# Mutating a nanobody against a glutaredoxin family protein

The target is a glutaredoxin family protein from Gracilibacillus thailandensis: MKGENVMKQVILYSSDHCIFCVKMKEWLKQNQISYIDKNLKKREYSQELKQYNAVGIPFILIIDNKTNDKKIVQGFQPDLVKKYLND

The starting nanobody, numbered sequentially along its chain: EVQLQASGGGLVQAGGSLRLSCAASGRTISTYDMAWFRQAPGKEREFVTAIGSNPRYTSYTDSVKGRFTISRDNAKNTVYLEMNSLKPEDTAVYYCATARPPPGGFFYLEQGVEYWGQGTQVTVSS

Every structure and every effect on binding described here comes from computation, not from experiment.

1. Aspartate in place of Gly105, in the nanobody's CDR3, makes a poorer predicted binder. The glycine forms a backbone-to-backbone hydrogen bond with the target's Phe76, whereas the mutant has no reliable placement on the target. A charged side chain may be hard to fit where the backbones run so close. The starting design remains the current lead.

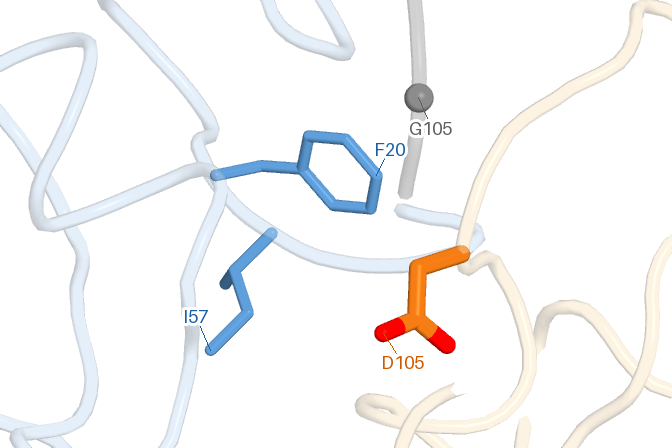
Aspartate in place of Gly105, overlaid on the earlier design's pose near Phe20 and Ile57, with the old side chain gray, the new one orange and the target's residues blue. Each close-up shows one of several predicted models, with close polar atoms joined by dashes; a bond that most other predictions lack is treated as absent in the text.

2. With aspartate in place of Gly104, one step back along CDR3, the design comes out behind in the prediction. This glycine also hydrogen bonds to the backbone of the target's Phe76, and again the mutant's pose is uncertain. The loop may need glycine's small size or flexibility here, though the charge could equally be responsible.

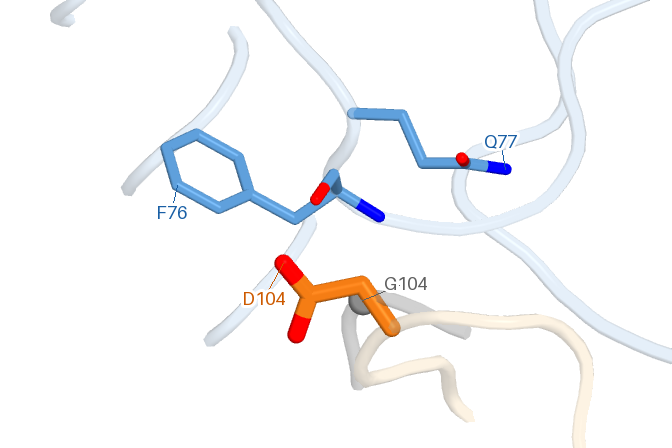
Aspartate in place of Gly104, with the target's Phe76 and Gln77.

3. Glycine in place of Phe106 in CDR3 leaves predicted binding about the same. The ring rests against the target's Val55, Gly56, Gln74 and Gly75, while the glycine only grazes Phe20, Ile57 and Pro58. The contacts do not explain why losing so much packing costs so little. The current lead keeps its phenylalanine.

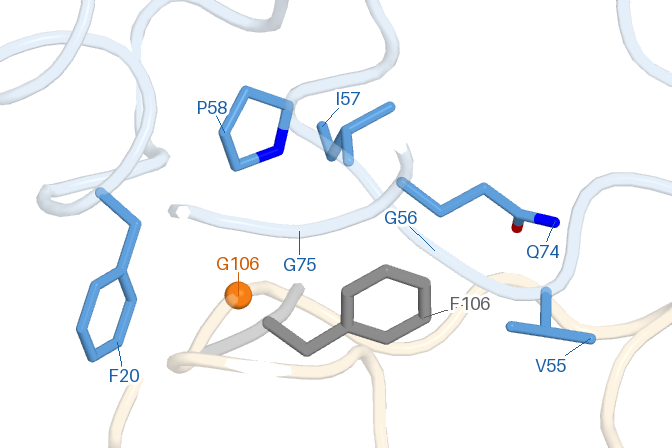
Glycine in place of Phe106, with target residues including Phe20, Val55, Ile57 and Gln74.

4. Leucine in place of Gly112, later in CDR3, gives a poorer predicted binder. The glycine lies just within reach of the target's Ala54 and Val55, but the leucine design finds no convincing pose. A side chain here may crowd the interface or disturb the loop's shape.

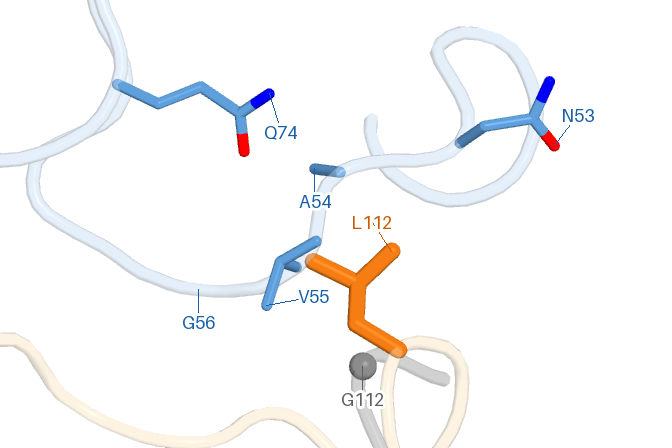
Leucine in place of Gly112, overlaid on the earlier design's pose near the target's Asn53, Ala54 and Val55.

5. The design with isoleucine in place of Leu109 in CDR3 comes out behind in the prediction. The leucine nestles against the target's Leu49, Val55 and Gly56, and its backbone hydrogen bonds to that of Val55. The mutant cannot be placed with confidence. Isoleucine is just as hydrophobic but branches nearer the backbone, which suggests that shape matters at this site.

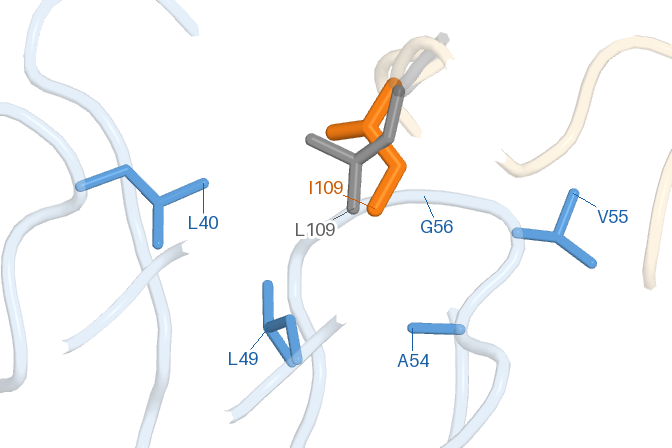
Isoleucine in place of Leu109, with the target's Leu40, Leu49, Ala54, Val55 and Gly56.

6. Isoleucine in place of Pro102 in CDR3 makes a better predicted binder. The proline has no consistent contact, while the isoleucine reaches the target's Val55 and Gln74, plausibly covering exposed nonpolar surface. Elsewhere, the nanobody's Glu44 gains a salt bridge to the target's Lys50, its Ser59 meets Cys18, and its Tyr60 forms a backbone hydrogen bond with His17. Its Pro103 and Gln111 lose their packing against Gln77 and Lys50, respectively. This design becomes the current lead.

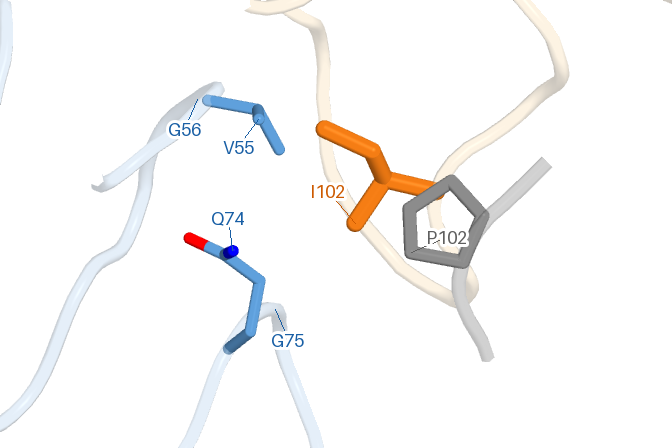
Isoleucine in place of Pro102, with the target's Val55, Gly56, Gln74 and Gly75.

7. With phenylalanine in place of Ile102, the prediction is essentially level. The ring keeps the contacts with the target's Val55 and Gln74 and spreads onto Gly56, Ile57 and Gly75, while the nanobody's Ser59 slips off Cys18. Either hydrophobic side chain seems to serve, with no net return on the extra bulk. Ile102 stays.

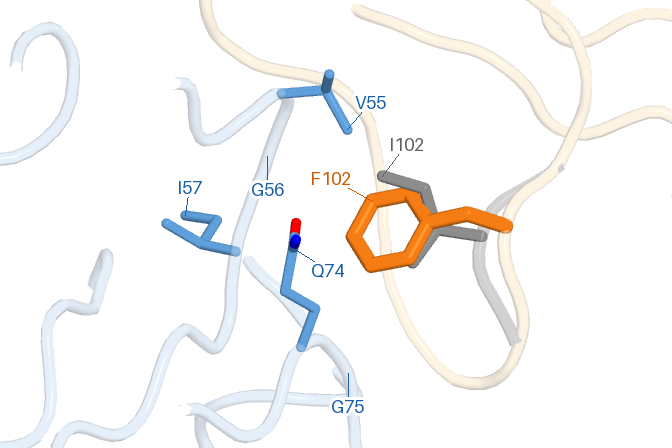
Phenylalanine in place of Ile102, with the target's Val55, Gly56, Ile57, Gln74 and Gly75.

8. Tyrosine in place of Ser59, in CDR2, comes out ahead in the prediction. The serine touches the target's Cys18 and hydrogen bonds to the backbone of His17. Tyrosine hydrogen bonds to Ser15 and lies against Ser15, His17, Cys18 and Ile57, so a ring with a polar tip appears to suit this partly polar patch. The nanobody's Phe106 now meets Cys18 and Ile19, and its Leu109 gains packing on Val55. In exchange, its Tyr57 leaves Ile19, and its Tyr60 and Asp62 give up contacts with His17. The current lead now carries Ile102 and Tyr59.

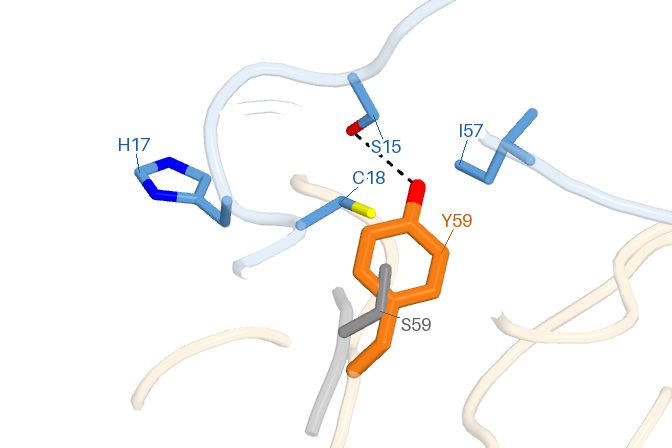
Tyrosine in place of Ser59, with the target's Ser15, His17, Cys18 and Ile57.

9. Arginine in place of Tyr59 yields a much poorer predicted binder. It still hydrogen bonds to the target's Ser15, but the ring's packing is gone. The nanobody's Phe106 also loses Cys18 and Ile19, and its Leu109 loses packing on Val55. The hydrogen bond alone is apparently not enough, and a flexible, charged side chain may sit badly here.

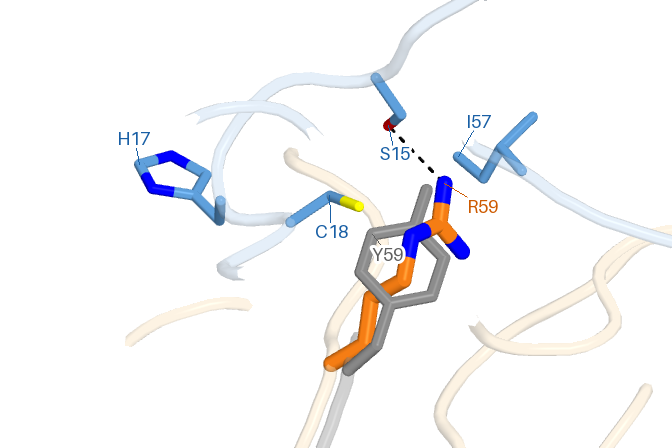
Arginine in place of Tyr59, with the target's Ser15, His17, Cys18 and Ile57.

10. Alanine in place of Leu109 puts the design behind in the prediction. In the current lead, the leucine touches the target's Leu49, Lys50, Ala54 and Val55. Alanine keeps the backbone hydrogen bond and packing with Val55 but reaches none of the others. A new contact between the nanobody's Tyr108 and the target's Ser46 does not appear to make up for the shorter side chain.

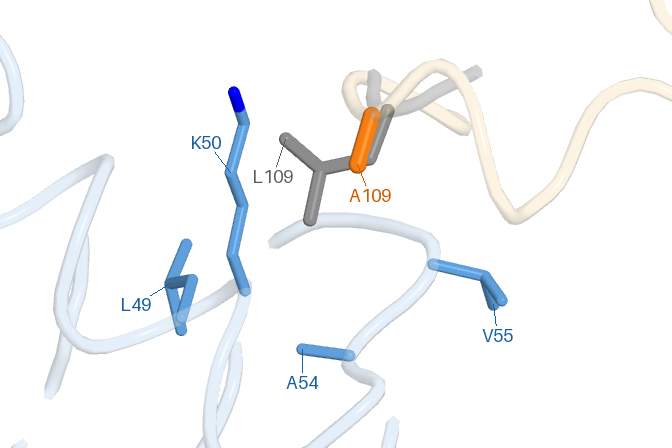
Alanine in place of Leu109, with the target's Leu49, Lys50, Ala54 and Val55.

11. With arginine in place of Gly112, the design falls far behind in the prediction. The glycine only brushes the target's Val55, and the mutant has no dependable pose. As with leucine, the trouble may be a lack of room, perhaps compounded by the positive charge.

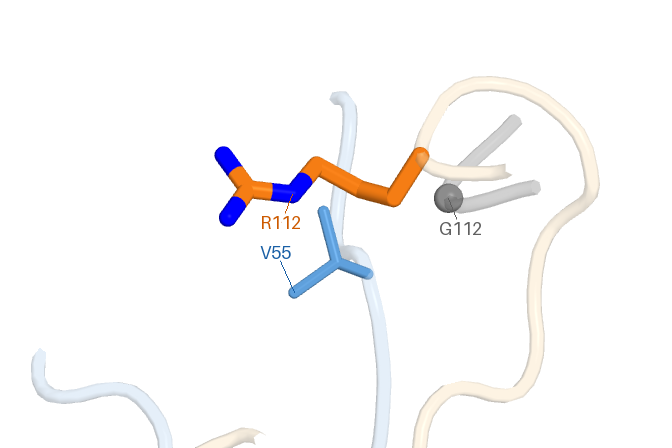
Arginine in place of Gly112, with the target's Val55.

12. Lysine in place of Gly112 is a far poorer predicted binder. It does lean on the target's Val55, but the nanobody's Leu109 loses packing on that same residue, its Gln111 on Ala54 and its Phe106 on Ile19. The new contact seems to come at the expense of the loop's overall fit, so Gly112 stays.

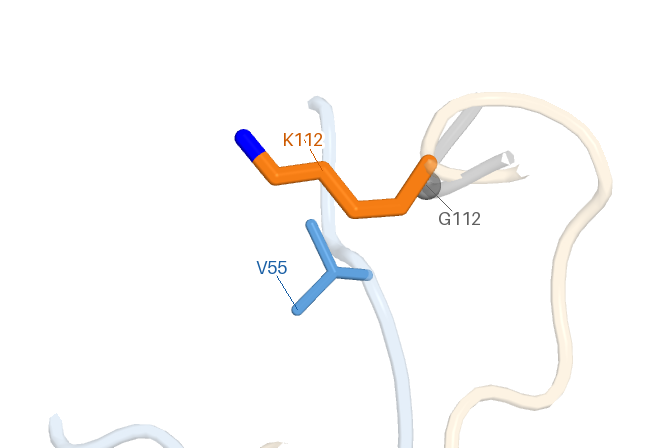
Lysine in place of Gly112, with the target's Val55.

13. Serine in place of Tyr59, together with tryptophan in place of Phe107 in CDR3, makes a poorer predicted binder. The serine only skims the target's His17 and Cys18, and the nanobody's Phe106 comes away from Cys18 and Ile19. Phe107 started out against the target's Cys18 and Ile57, but in the current lead it merely grazes Val55 and Gly56, as does the tryptophan. Undoing the gain from design 8 could account for the result, leaving tryptophan's own effect unknown.

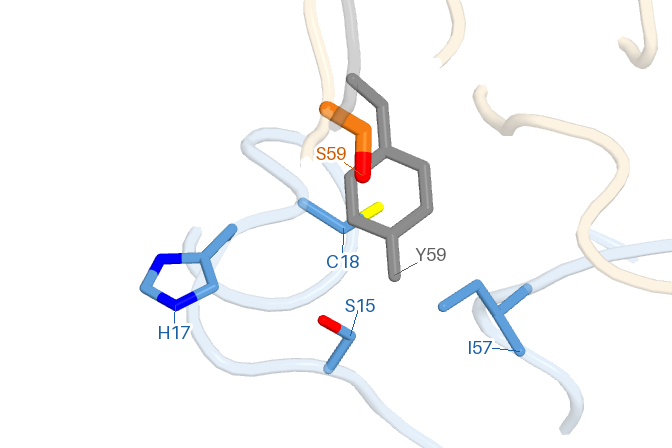
Serine in place of Tyr59, with the target's Ser15, His17, Cys18 and Ile57.

14. Valine in place of Pro103 in CDR3 makes no appreciable difference to predicted binding. Both residues sit at the fringe of the target's stretch from Gln74 to Gln77. With so little contact there is probably little to gain or lose, and the proline is retained.

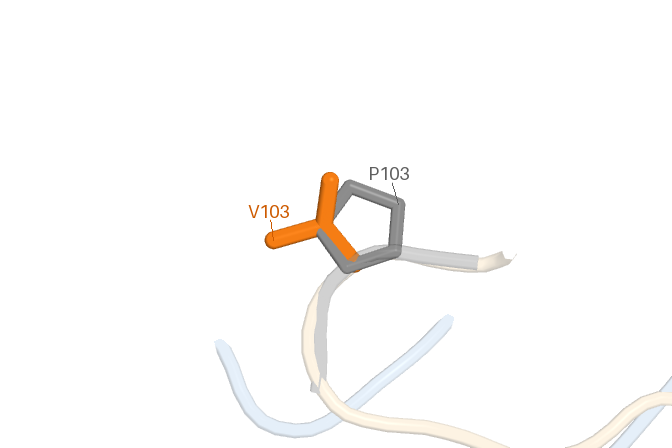
Valine in place of Pro103, with no target residue near enough to be drawn.

15. Glycine in place of Leu109 comes out behind in the prediction. The position loses all regular contact with the target, including its backbone hydrogen bond to Val55. The nanobody's Gln111 also lets go of the target's Ala54, although its Tyr108 picks up Leu49. Taken with the isoleucine and alanine results, this suggests that leucine's reach and shape help seat the loop.

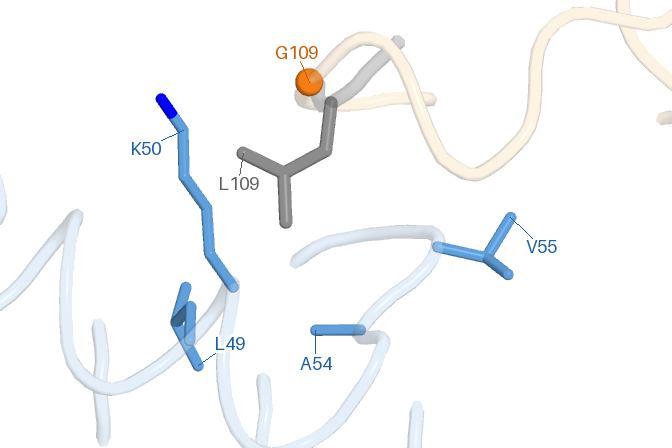
Glycine in place of Leu109, with the target's Leu49, Lys50, Ala54 and Val55.

16. Alanine in place of Phe107 gives a poorer predicted binder. Both side chains make only glancing contact with the target's Val55 and Gly56, so the direct contacts do not explain it. The nanobody's Tyr108 gains the target's Ile57, but its Phe106 loses Cys18 and Ile19, and its Leu109 loses packing on Val55. Some bulk at position 107 may support the surrounding loop.

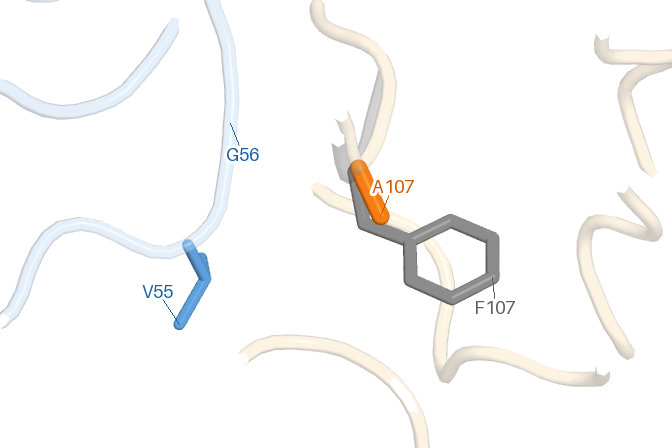
Alanine in place of Phe107, with the target's Val55 and Gly56.

17. Leucine in place of Gly52 in CDR2, combined with isoleucine in place of Phe107, comes out far ahead in the prediction. The glycine has no lasting contact, whereas the leucine settles against the target's Phe20, a natural partner for a hydrophobic side chain. Isoleucine, like the phenylalanine, hardly meets the target's Val55 and Gly56. The nanobody's Pro103 regains Gln77, and its Tyr108 gains Ile57. Neither mutation is tested alone, so the credit belongs to the pair, and both enter the current lead.

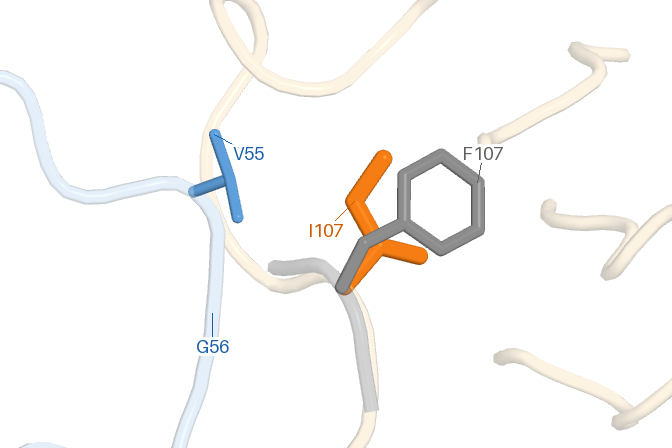
Isoleucine in place of Phe107, with the target's Val55 and Gly56.

Design 17 is the best overall, carrying Leu52, Tyr59, Ile102 and Ile107. It has a confidently modelled interface and is a far better predicted binder than the starting nanobody.

Its sequence is: EVQLQASGGGLVQAGGSLRLSCAASGRTISTYDMAWFRQAPGKEREFVTAILSNPRYTYYTDSVKGRFTISRDNAKNTVYLEMNSLKPEDTAVYYCATARPIPGGFIYLEQGVEYWGQGTQVTVSS

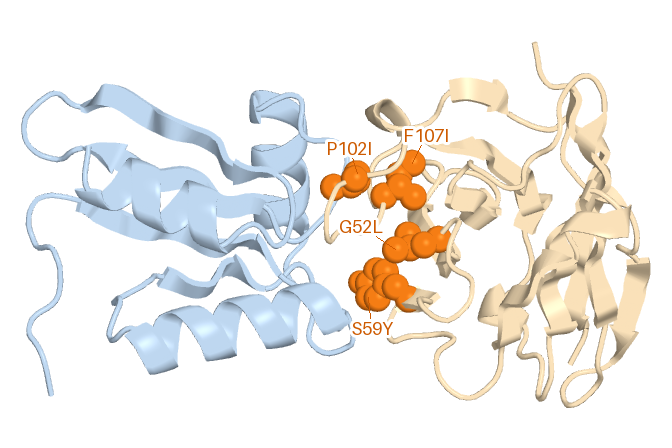
The whole final complex, with the target pale blue, the nanobody pale orange and the side chains that differ from the start as orange spheres.

For this target, the predictions favor hydrophobic packing arranged around backbone hydrogen bonds. In the final model, the nanobody's Gly104 bonds to the backbone of the target's Phe76, its Phe106 to Ile57, its Tyr108 and Leu109 to Val55, and its Gln111 to Ala54. Position 109 does best with leucine, against the target's Leu49, Lys50, Ala54 and Val55. Position 102 favors a sizeable hydrophobic side chain, isoleucine or phenylalanine, over Val55 and Gln74.

Around the target's Cys18, the predictions favor tyrosine at nanobody position 59, where it both packs and hydrogen bonds to Ser15. The nanobody's Leu52, Tyr57 and Phe106 cover the target's Phe20, with Leu52 and Ile107 supported only as a pair. Framework residues add polar contacts, Glu44 with the target's Arg43 and Lys50 and Asp62 with His17, though neither is tested by mutation.

In the nanobody, the predictions argue against aspartate at 104 or 105, arginine or a return to serine at 59, alanine at 107, and shortening or rebranching Leu109. They also favor keeping glycine at 112, where leucine comes out behind and both positively charged replacements come out far behind.